# Designing a minibinder for a Solidesulfovibrio protein

An arginine stands at the start of a short, positively charged stretch of helix in our target, a pyridoxamine 5'-phosphate oxidase N-terminal domain-containing protein from Solidesulfovibrio. The surrounding site also offers an aspartate in a loop and several leucines.

Target sequence: MNAAAAIRQLLADASLGVLATAGPAGPLTSLMAFAVESPSSLVMATLPDTRKWRNMLADPRISLLVDDRETALDRGSVRALTLAGRHEPGTEAQRQAGFDVLGRRHPHLAGLLARPEIALIRLQVTSYLLLTGPTDAAYLTSLDEASATEAAGQDSGPIPPAPRR

The starting minibinder, 89 residues long: SEEEKAKRMKEYAKDLAETLEALMLLPGMYEKVKKATKNGKTPNQVLEQVIEAKSEEEIIQILKDNGLEEYAKVAEEFFAQAKAQEAQQ

Here is the predicted structure of the unmutated complex.
């Protein structure tokens, strides 16, 4: 299984991650329920009067750690995924779509998500670091298999062929 | 200021409530907490009351009144840590 596929599988299987935010009072980590909107967009929710939200207003750079240490059958197969990126608010329609994705993933959050003041956290991922066991590492900036694994050469962007096609 | 400290305590209460909600996603945890919860409420309904509370003392009482005495002790430690972190600023 290649690294992009492993990352997609880990994100599909997991439901909790550790969100890192930073602000004037220093770093803060928070255990968060998340849902995958797309390979590069993950959603979470918080009340605006929280330390994590105040941190993100001051500095939108955030990171999420997702791992399978509690379900892995073997220490050598434990996967730890660091997602780095930014909290980037979308349009109101995109905000509502994010809440819908999160609510479908986590039905027990319905009460929280129905609060009128609820804020959507959208992590727009800029990089992925997947560690598998003690020695394997994969660093990616995109999970798009056509673009992420084809960093150079003529494969991904040649000038269109002559009109005979 | 005392007004700013009161706002911070409300933030800590909401941080706590969100953390406890996330922990209930762990296998078997929701049902364990649900069994302990009293007064015909779900754990999430109790945490909604915590979110609306105006003081640490009120939060402790809400948790105790609803059968979540162990969480009242957790709340005390959580607020102690949060106050200590703020004091370092």
């Amino acid at each position: 299984m290649n690294a992009a596929a492993a990352i997609r599988q880990l994100l599909a299987d997991a439901s909790l991650g550790v969100l890192a935010t930073a602000g004037p009072a220093g770093p803060l980590t928070s255990l968060m329920a998340f849902a995958v909107e797309s390979p590069s967009s993950l959603v979470m929710a918080t009340l605006p009067d929280t330390r994590k939200w105040r941190n993100m207003l001051a500095d939108p750079r955030i990171s999420l750690l997702v791992d399978d240490r509690e379900t892995a059958l073997d220490r050598g197969s434990v996967r730890a995924l660091t997602l780095a990126g930014r909290h980037e608010p979308g349009t109101e329609a995109q905000r509502q779509a994010g809440f819908d994705v999160l609510g479908r993933r986590h039905p027990h959050l319905a009460g929280l998500l129905a609060r009128p003041e609820i804020a959507l956290i959208r992590l727009q991922v800029t990089s992925y670091l997947l560690l598998t066991g003690p020695t394997d590492a994969a660093y990616l900036t995109s999970l798009d298999e056509a673009s992420a694994t084809e960093a150079a050469g003529q494969d991904s962007g040649p000038i269109p062929p002559a009109p005979r096609r | 200021s005392e007004e700013e400290k009161a706002k911070r305590m409300k933030e800590y209460a909401k941080d706590l409530a969100e953390t406890l909600e996330a922990l209930m996603l762990l296998p078997g945890m929701y049902e364990k907490v649900k069994k302990a919860t009293k007064n015909g409420k779900t754990p999430n309904q109790v945490l909604e009351q915590v979110i609306e509370a105006k003081s640490e003392e009120e939060i402790i009482q809400i948790l105790k009144d609803n059968g979540l005495e162990e969480y009242a002790k957790v709340a005390e430690e959580f607020f102690a840590q949060a106050k200590a972190q703020e004091a370092q600023q």

All structures here, and all verdicts on whether binding rises, falls or holds, are computed rather than measured. Each design is built from the best one so far, the current lead, and compared with it. Mutations are always in the binder, and target residues are labelled as such.

## Along the binder's first helix

Problem: How does K10R compare with the starting design?

Solution: It probably matches it. Lysine and arginine are both positive, and at this first-helix position each only grazes target D49. The starting design remains the current lead.

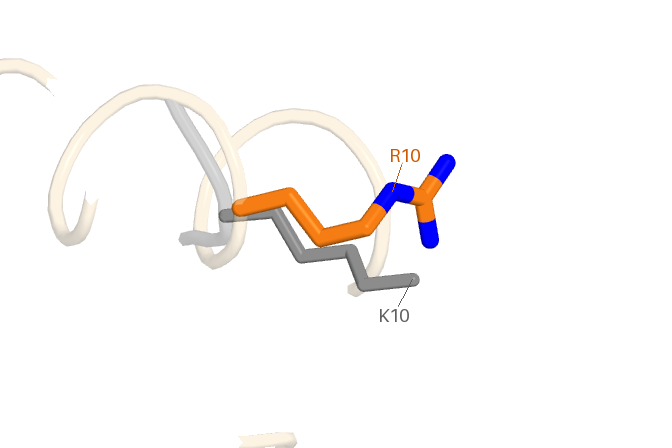
K10R, with the old side chain gray and the new one orange; target residues, blue in other close-ups, are too distant to be drawn. Dashes in these pictures mark polar contacts in a single prediction; the discussion ignores those that don't recur across predictions.

Problem: If we make A22V, do we lose predicted affinity?

Solution: No, predicted affinity is kept. Binder A22 rests on target L31, and valine also reaches target L16 and M32. These hydrophobic strand residues seem to accept a slightly larger neighbor without rewarding it, so alanine stays.

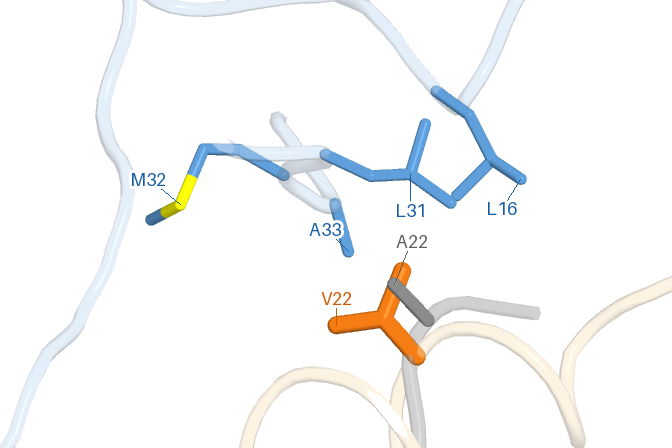
A22V beside target L16, L31, M32 and A33.

Problem: What change in predicted affinity results from E21L?

Solution: Predicted affinity rises. The glutamate lies against target L109, whereas leucine meets both L109 and L112 on that target helix. Binder L25 also trades target A33 for L109. A hydrophobic side chain plausibly suits these leucines better than a charge that prefers water. This design becomes the current lead.

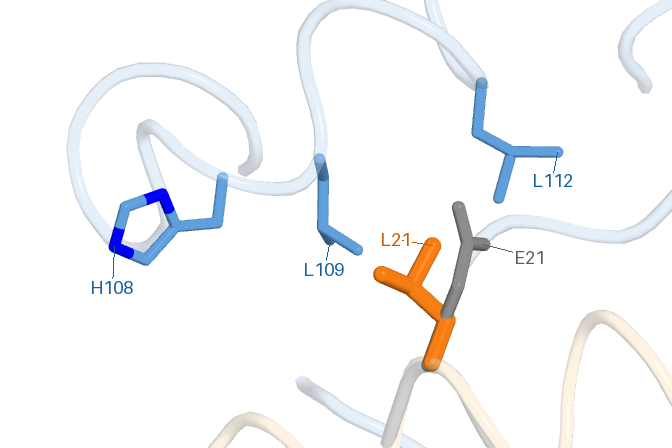
E21L with target H108, L109 and L112.

## Binder position 22 and the third helix

Problem: Is the design with A22W and I51Y expected to lose affinity?

Solution: Yes, the predicted loss is large. In the current lead, binder A22 touches target L31, and I51, on the third helix, touches target L47. The variant cannot be placed reliably on the target. Two bulky rings may crowd the interface, but neither can be blamed individually, and both are dropped.

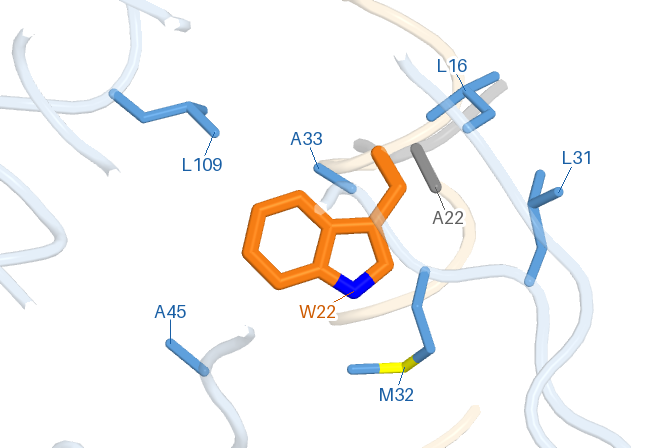
A22W among target L16, L31, M32, A33, A45 and L109.

Problem: Is N44D predicted to leave the target bound more firmly than the current lead does?

Solution: No, about as firmly, by prediction. Binder N44, on the third helix, hydrogen-bonds to the backbone of target H108, while aspartate hardly reaches that residue. The bond appears dispensable, but with nothing gained, asparagine stays.

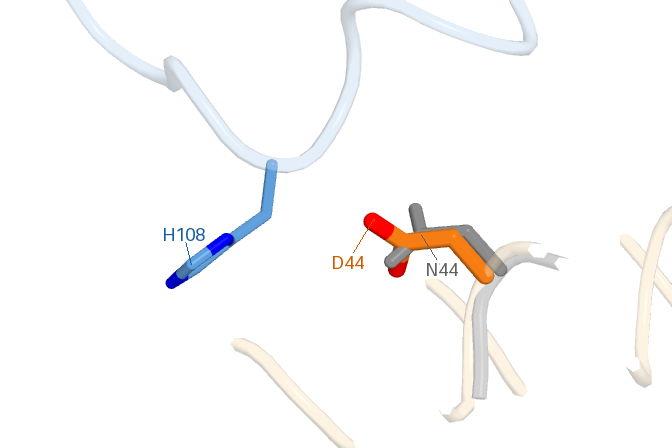
N44D near target H108.

Problem: Do A22R and I51Y together make the binder less effective?

Solution: Yes, it is predicted to bind far less effectively. No trustworthy arrangement emerges to show what replaces the contacts with target L31 and L47. Arginine would bring a long, charged chain into a hydrophobic spot, though I51Y could account for both this loss and the earlier one. The current lead stands.

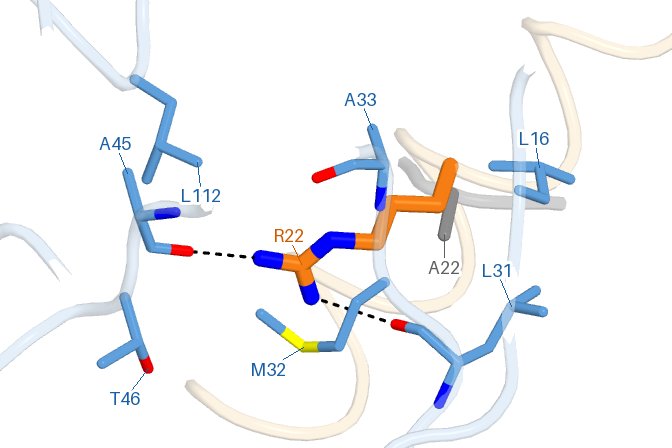
A22R with target residues including L16, L31, M32, T46 and L112.

Problem: How does pairing A22L with E52W affect the binder?

Solution: It probably underperforms the current lead by a wide margin. Leucine adds bulk where alanine meets target L31, and tryptophan cannot make the salt bridge from binder E52 to target R115. Either could matter, and the modelled placement is too uncertain to say more. Neither is kept.

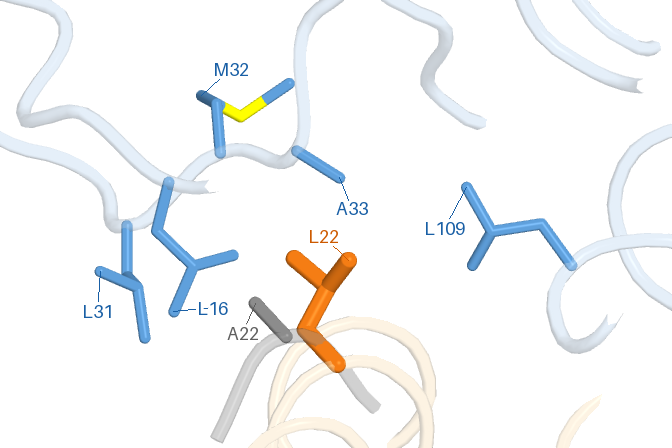
A22L amid target L16, L31, M32, A33 and L109.

## Around target D49 and R51

Problem: Does the Y12F design lose predicted affinity for the target?

Solution: Yes, much of the predicted affinity is lost. Binder Y12, on the first helix, lies against target R51, but phenylalanine finds no lasting contact. Binder D15 also stops nestling against that arginine, among other shifts. Since only a hydroxyl is removed, that group likely helps seat the ring in this polar patch. Tyrosine stays.

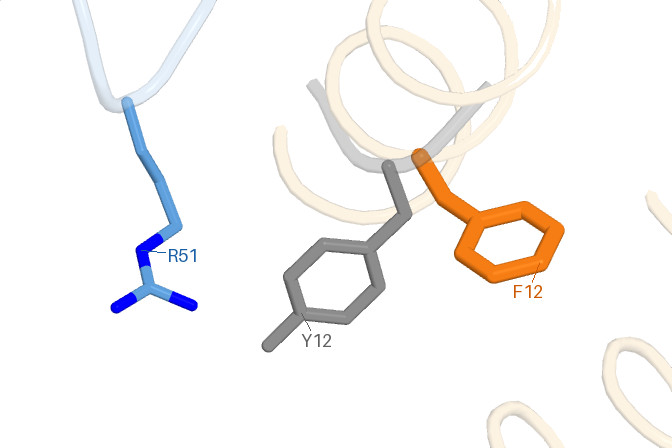
Y12F next to target R51.

Problem: How does predicted affinity respond to K14H?

Solution: Predicted affinity goes up. Both side chains reach from the first helix to target loop residues L47 and D49. Histidine swaps the salt bridge with target D49 for a hydrogen bond to its backbone, while binder K10 takes over the charge pairing. That division of labor may explain the gain, and K14H joins E21L in the current lead.

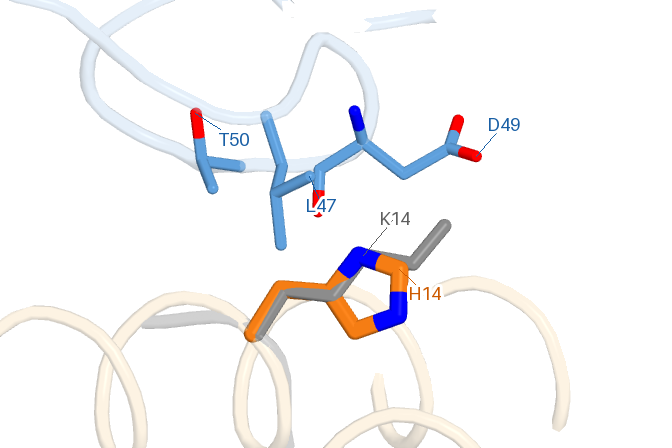
K14H alongside target L47, D49 and T50.

## The target's strands and the interface rim

Problem: Do A22I and L25R together cost predicted affinity?

Solution: Yes, predicted affinity drops sharply. Isoleucine extends alanine's contact with target L31 to L16 and M32, just as the tolerated valine does. At binder position 25, arginine gives up leucine's contacts with target L16 and L109, hydrogen-bonds to target S15 and H106, and approaches the positive target R105. Binder L21 also loses touch with target L109.

Repulsion and poorer hydrophobic packing are plausible causes, although neither mutation is tested alone. Both are discarded.

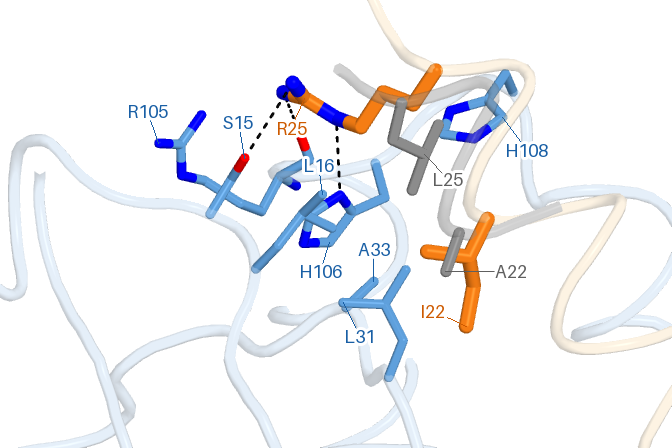
L25R and A22I with target S15, L16, L31, A33, R105, H106 and H108.

Problem: Should we expect a firmer hold on the target with Q49A?

Solution: No, the predicted hold is about the same. Neither glutamine nor alanine makes a persistent target contact from this third-helix position, so the current lead is unchanged.

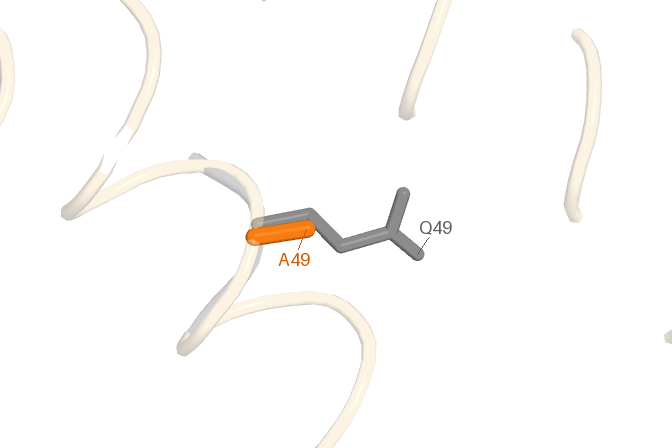
Q49A, with no target residue near enough to be drawn.

Problem: Is R8Q predicted to make binding less effective?

Solution: No, it is expected to be about equally effective. Binder R8, on the first helix, sits near the like-charged target R54 in the starting design, but has no stable partner in the current lead. Glutamine finds none either and is not adopted.

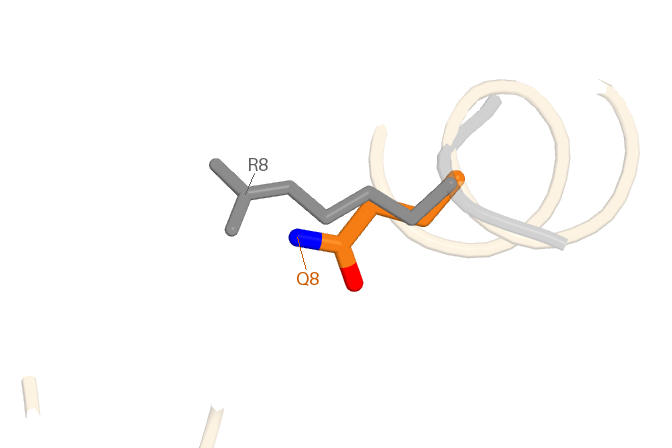
R8Q, with no target residue within drawing distance.

Problem: How do T19E and L26A together measure up to the current lead?

Solution: They probably outperform it. Binder T19, on the first helix, has no consistent target contact, whereas glutamate hydrogen-bonds to the backbone of target L31. In the following binder loop, L26A leaves only a glancing contact with target L16, and binder L25 loses its packing there too.

The new bond may outweigh the lost packing, but the two mutations' effects cannot be separated. Both enter the current lead.

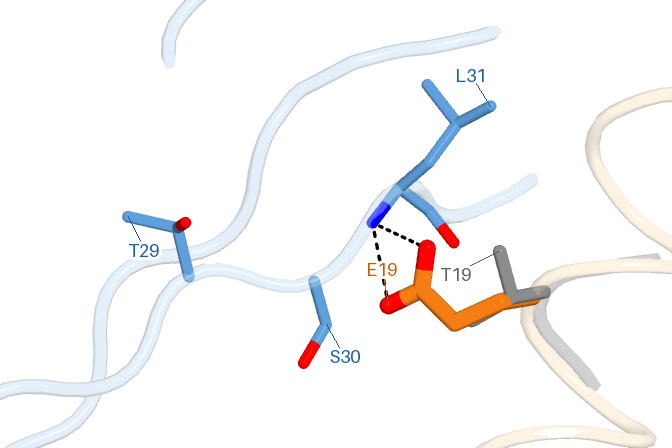
T19E beside target T29, S30 and L31.

## Backbone contacts and charged neighbors

Problem: If we make D15E, does predicted affinity fall?

Solution: No, predicted affinity is preserved. From the first helix, either acid touches target T50 and R51, engaging both the backbone and the charge of that arginine. The longer glutamate loses the salt bridge to target K52 at no evident cost. Aspartate stays.

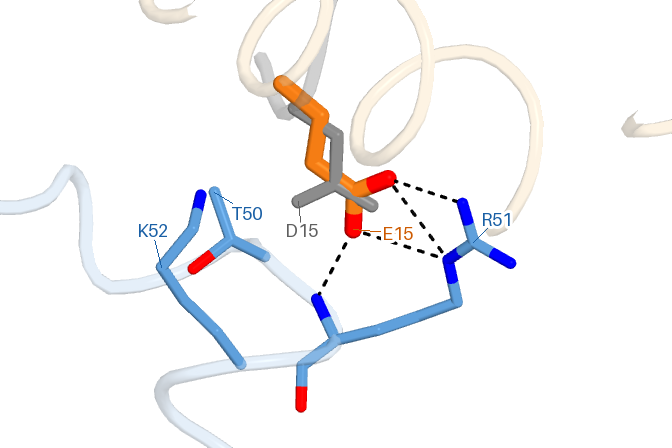
D15E with target T50, R51 and K52.

Problem: What does A22S do to predicted affinity?

Solution: Predicted affinity holds steady. Serine keeps alanine's contact with target L31 and adds a hydrogen bond to its backbone. The bond may merely repay the cost of taking a hydroxyl out of water, and alanine is retained.

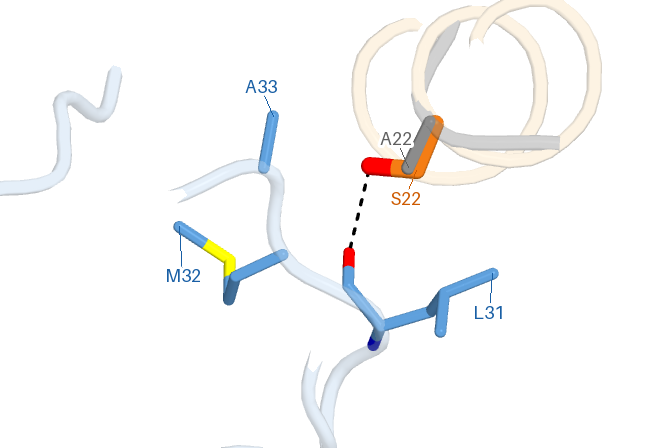
A22S near target L31, M32 and A33.

Problem: Is the E18H design expected to lose affinity?

Solution: Yes, the computed loss is large. Binder E18, on the first helix, hydrogen-bonds to target T46 and the backbone of target L47, and forms a salt bridge with target K52. Histidine lacks the negative charge and probably cannot reproduce this network, though the variant's position on the target is too uncertain to inspect. Glutamate stays.

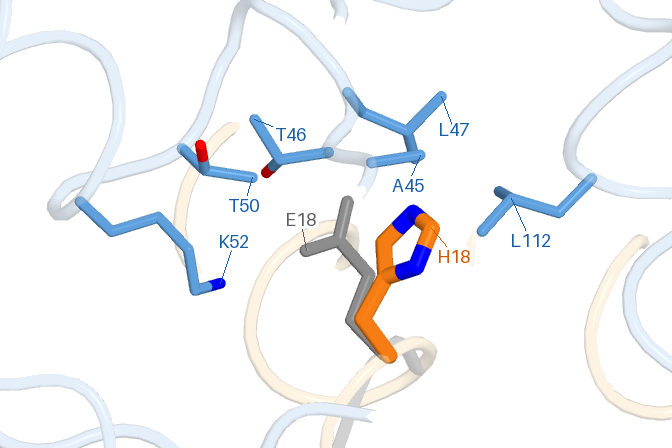
E18H, with the variant overlaid on the earlier design's pose, near target A45, T46, L47, T50, K52 and L112.

Problem: Are H14M and E19S together predicted to hold the target more firmly?

Solution: No, the predicted hold is far weaker. Methionine still touches target L47 and L47's loop neighbor D49, as histidine does, but serine loses glutamate's bond to the backbone of target L31. Serine may simply be too short, although a cost from methionine cannot be excluded. Neither is carried forward.

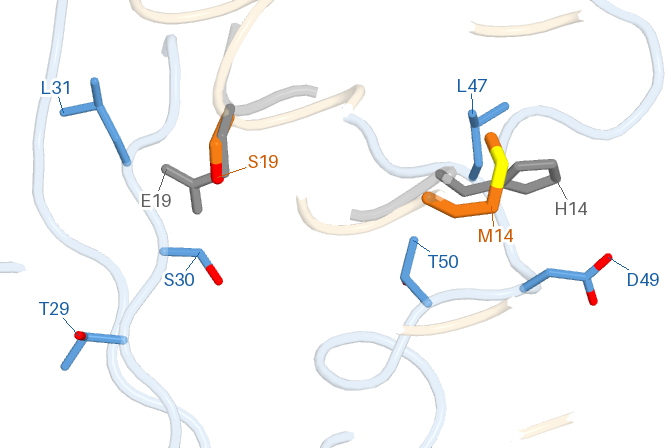
H14M and E19S with target T29, S30, L31, L47, D49 and T50.

Problem: Does Q85E render the binder less effective?

Solution: No, predicted binding is about equal. Binder Q85, on the fifth helix, only brushes target P27 and R51. Glutamate just skims the arginine, apparently too loosely for their opposite charges to help. The current lead stands.

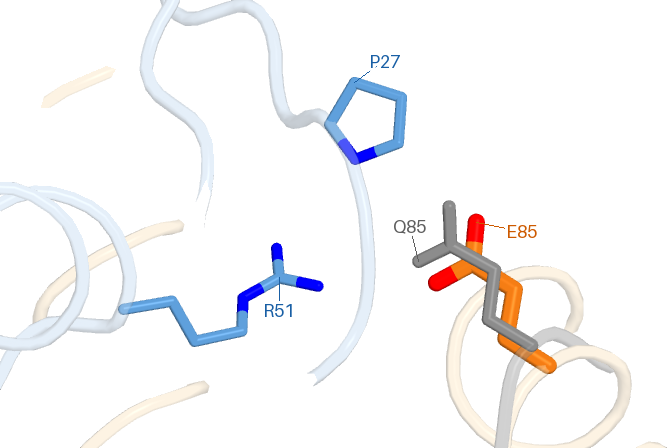
Q85E near target P27 and R51.

## What this target wants from a binder

The best design overall carries K14H, T19E, E21L and L26A. It is predicted to bind far better than the starting design, and its interface is modelled with confidence.

Final sequence: SEEEKAKRMKEYAHDLAEELLALMLAPGMYEKVKKATKNGKTPNQVLEQVIEAKSEEEIIQILKDNGLEEYAKVAEEFFAQAKAQEAQQ

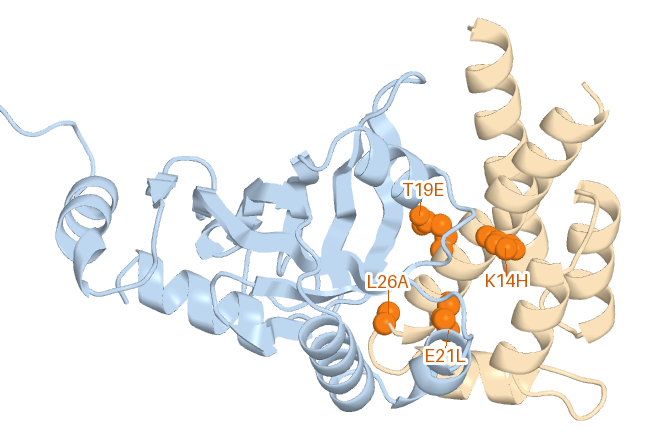
The whole final complex, with the target pale blue, the binder pale orange and side chains that differ from the start as orange spheres.

The predictions favor a first helix with a polar stretch followed by a hydrophobic one. In the polar stretch, single mutations argue for keeping binder Y12 against target R51, and binder E18 among target T46, L47 and K52. Binder position 15 accepts either acid. Histidine is favored over lysine at binder position 14, with K10 pairing with target D49, although the histidine's backbone bond is absent from the final model. Binder E19 reaches the backbone of target L31 and looks useful, on evidence from paired mutations only.

In the hydrophobic stretch, the predictions favor leucine at binder position 21, against target L109 and L112. Binder position 22 accepts alanine, serine or valine, and the best design keeps L25 against target H108 and L109. Its third helix adds I51 against target L47, plus E48 and E52 paired with target R115.

The computed results argue against Y12F and E18H. More tentatively, because these mutations come in pairs, they discourage large side chains at binder position 22, arginine at 25, aromatic rings at 51 or 52, and H14M combined with E19S. The mutations tried at binder positions 8, 10, 44, 49 and 85 make little predicted difference.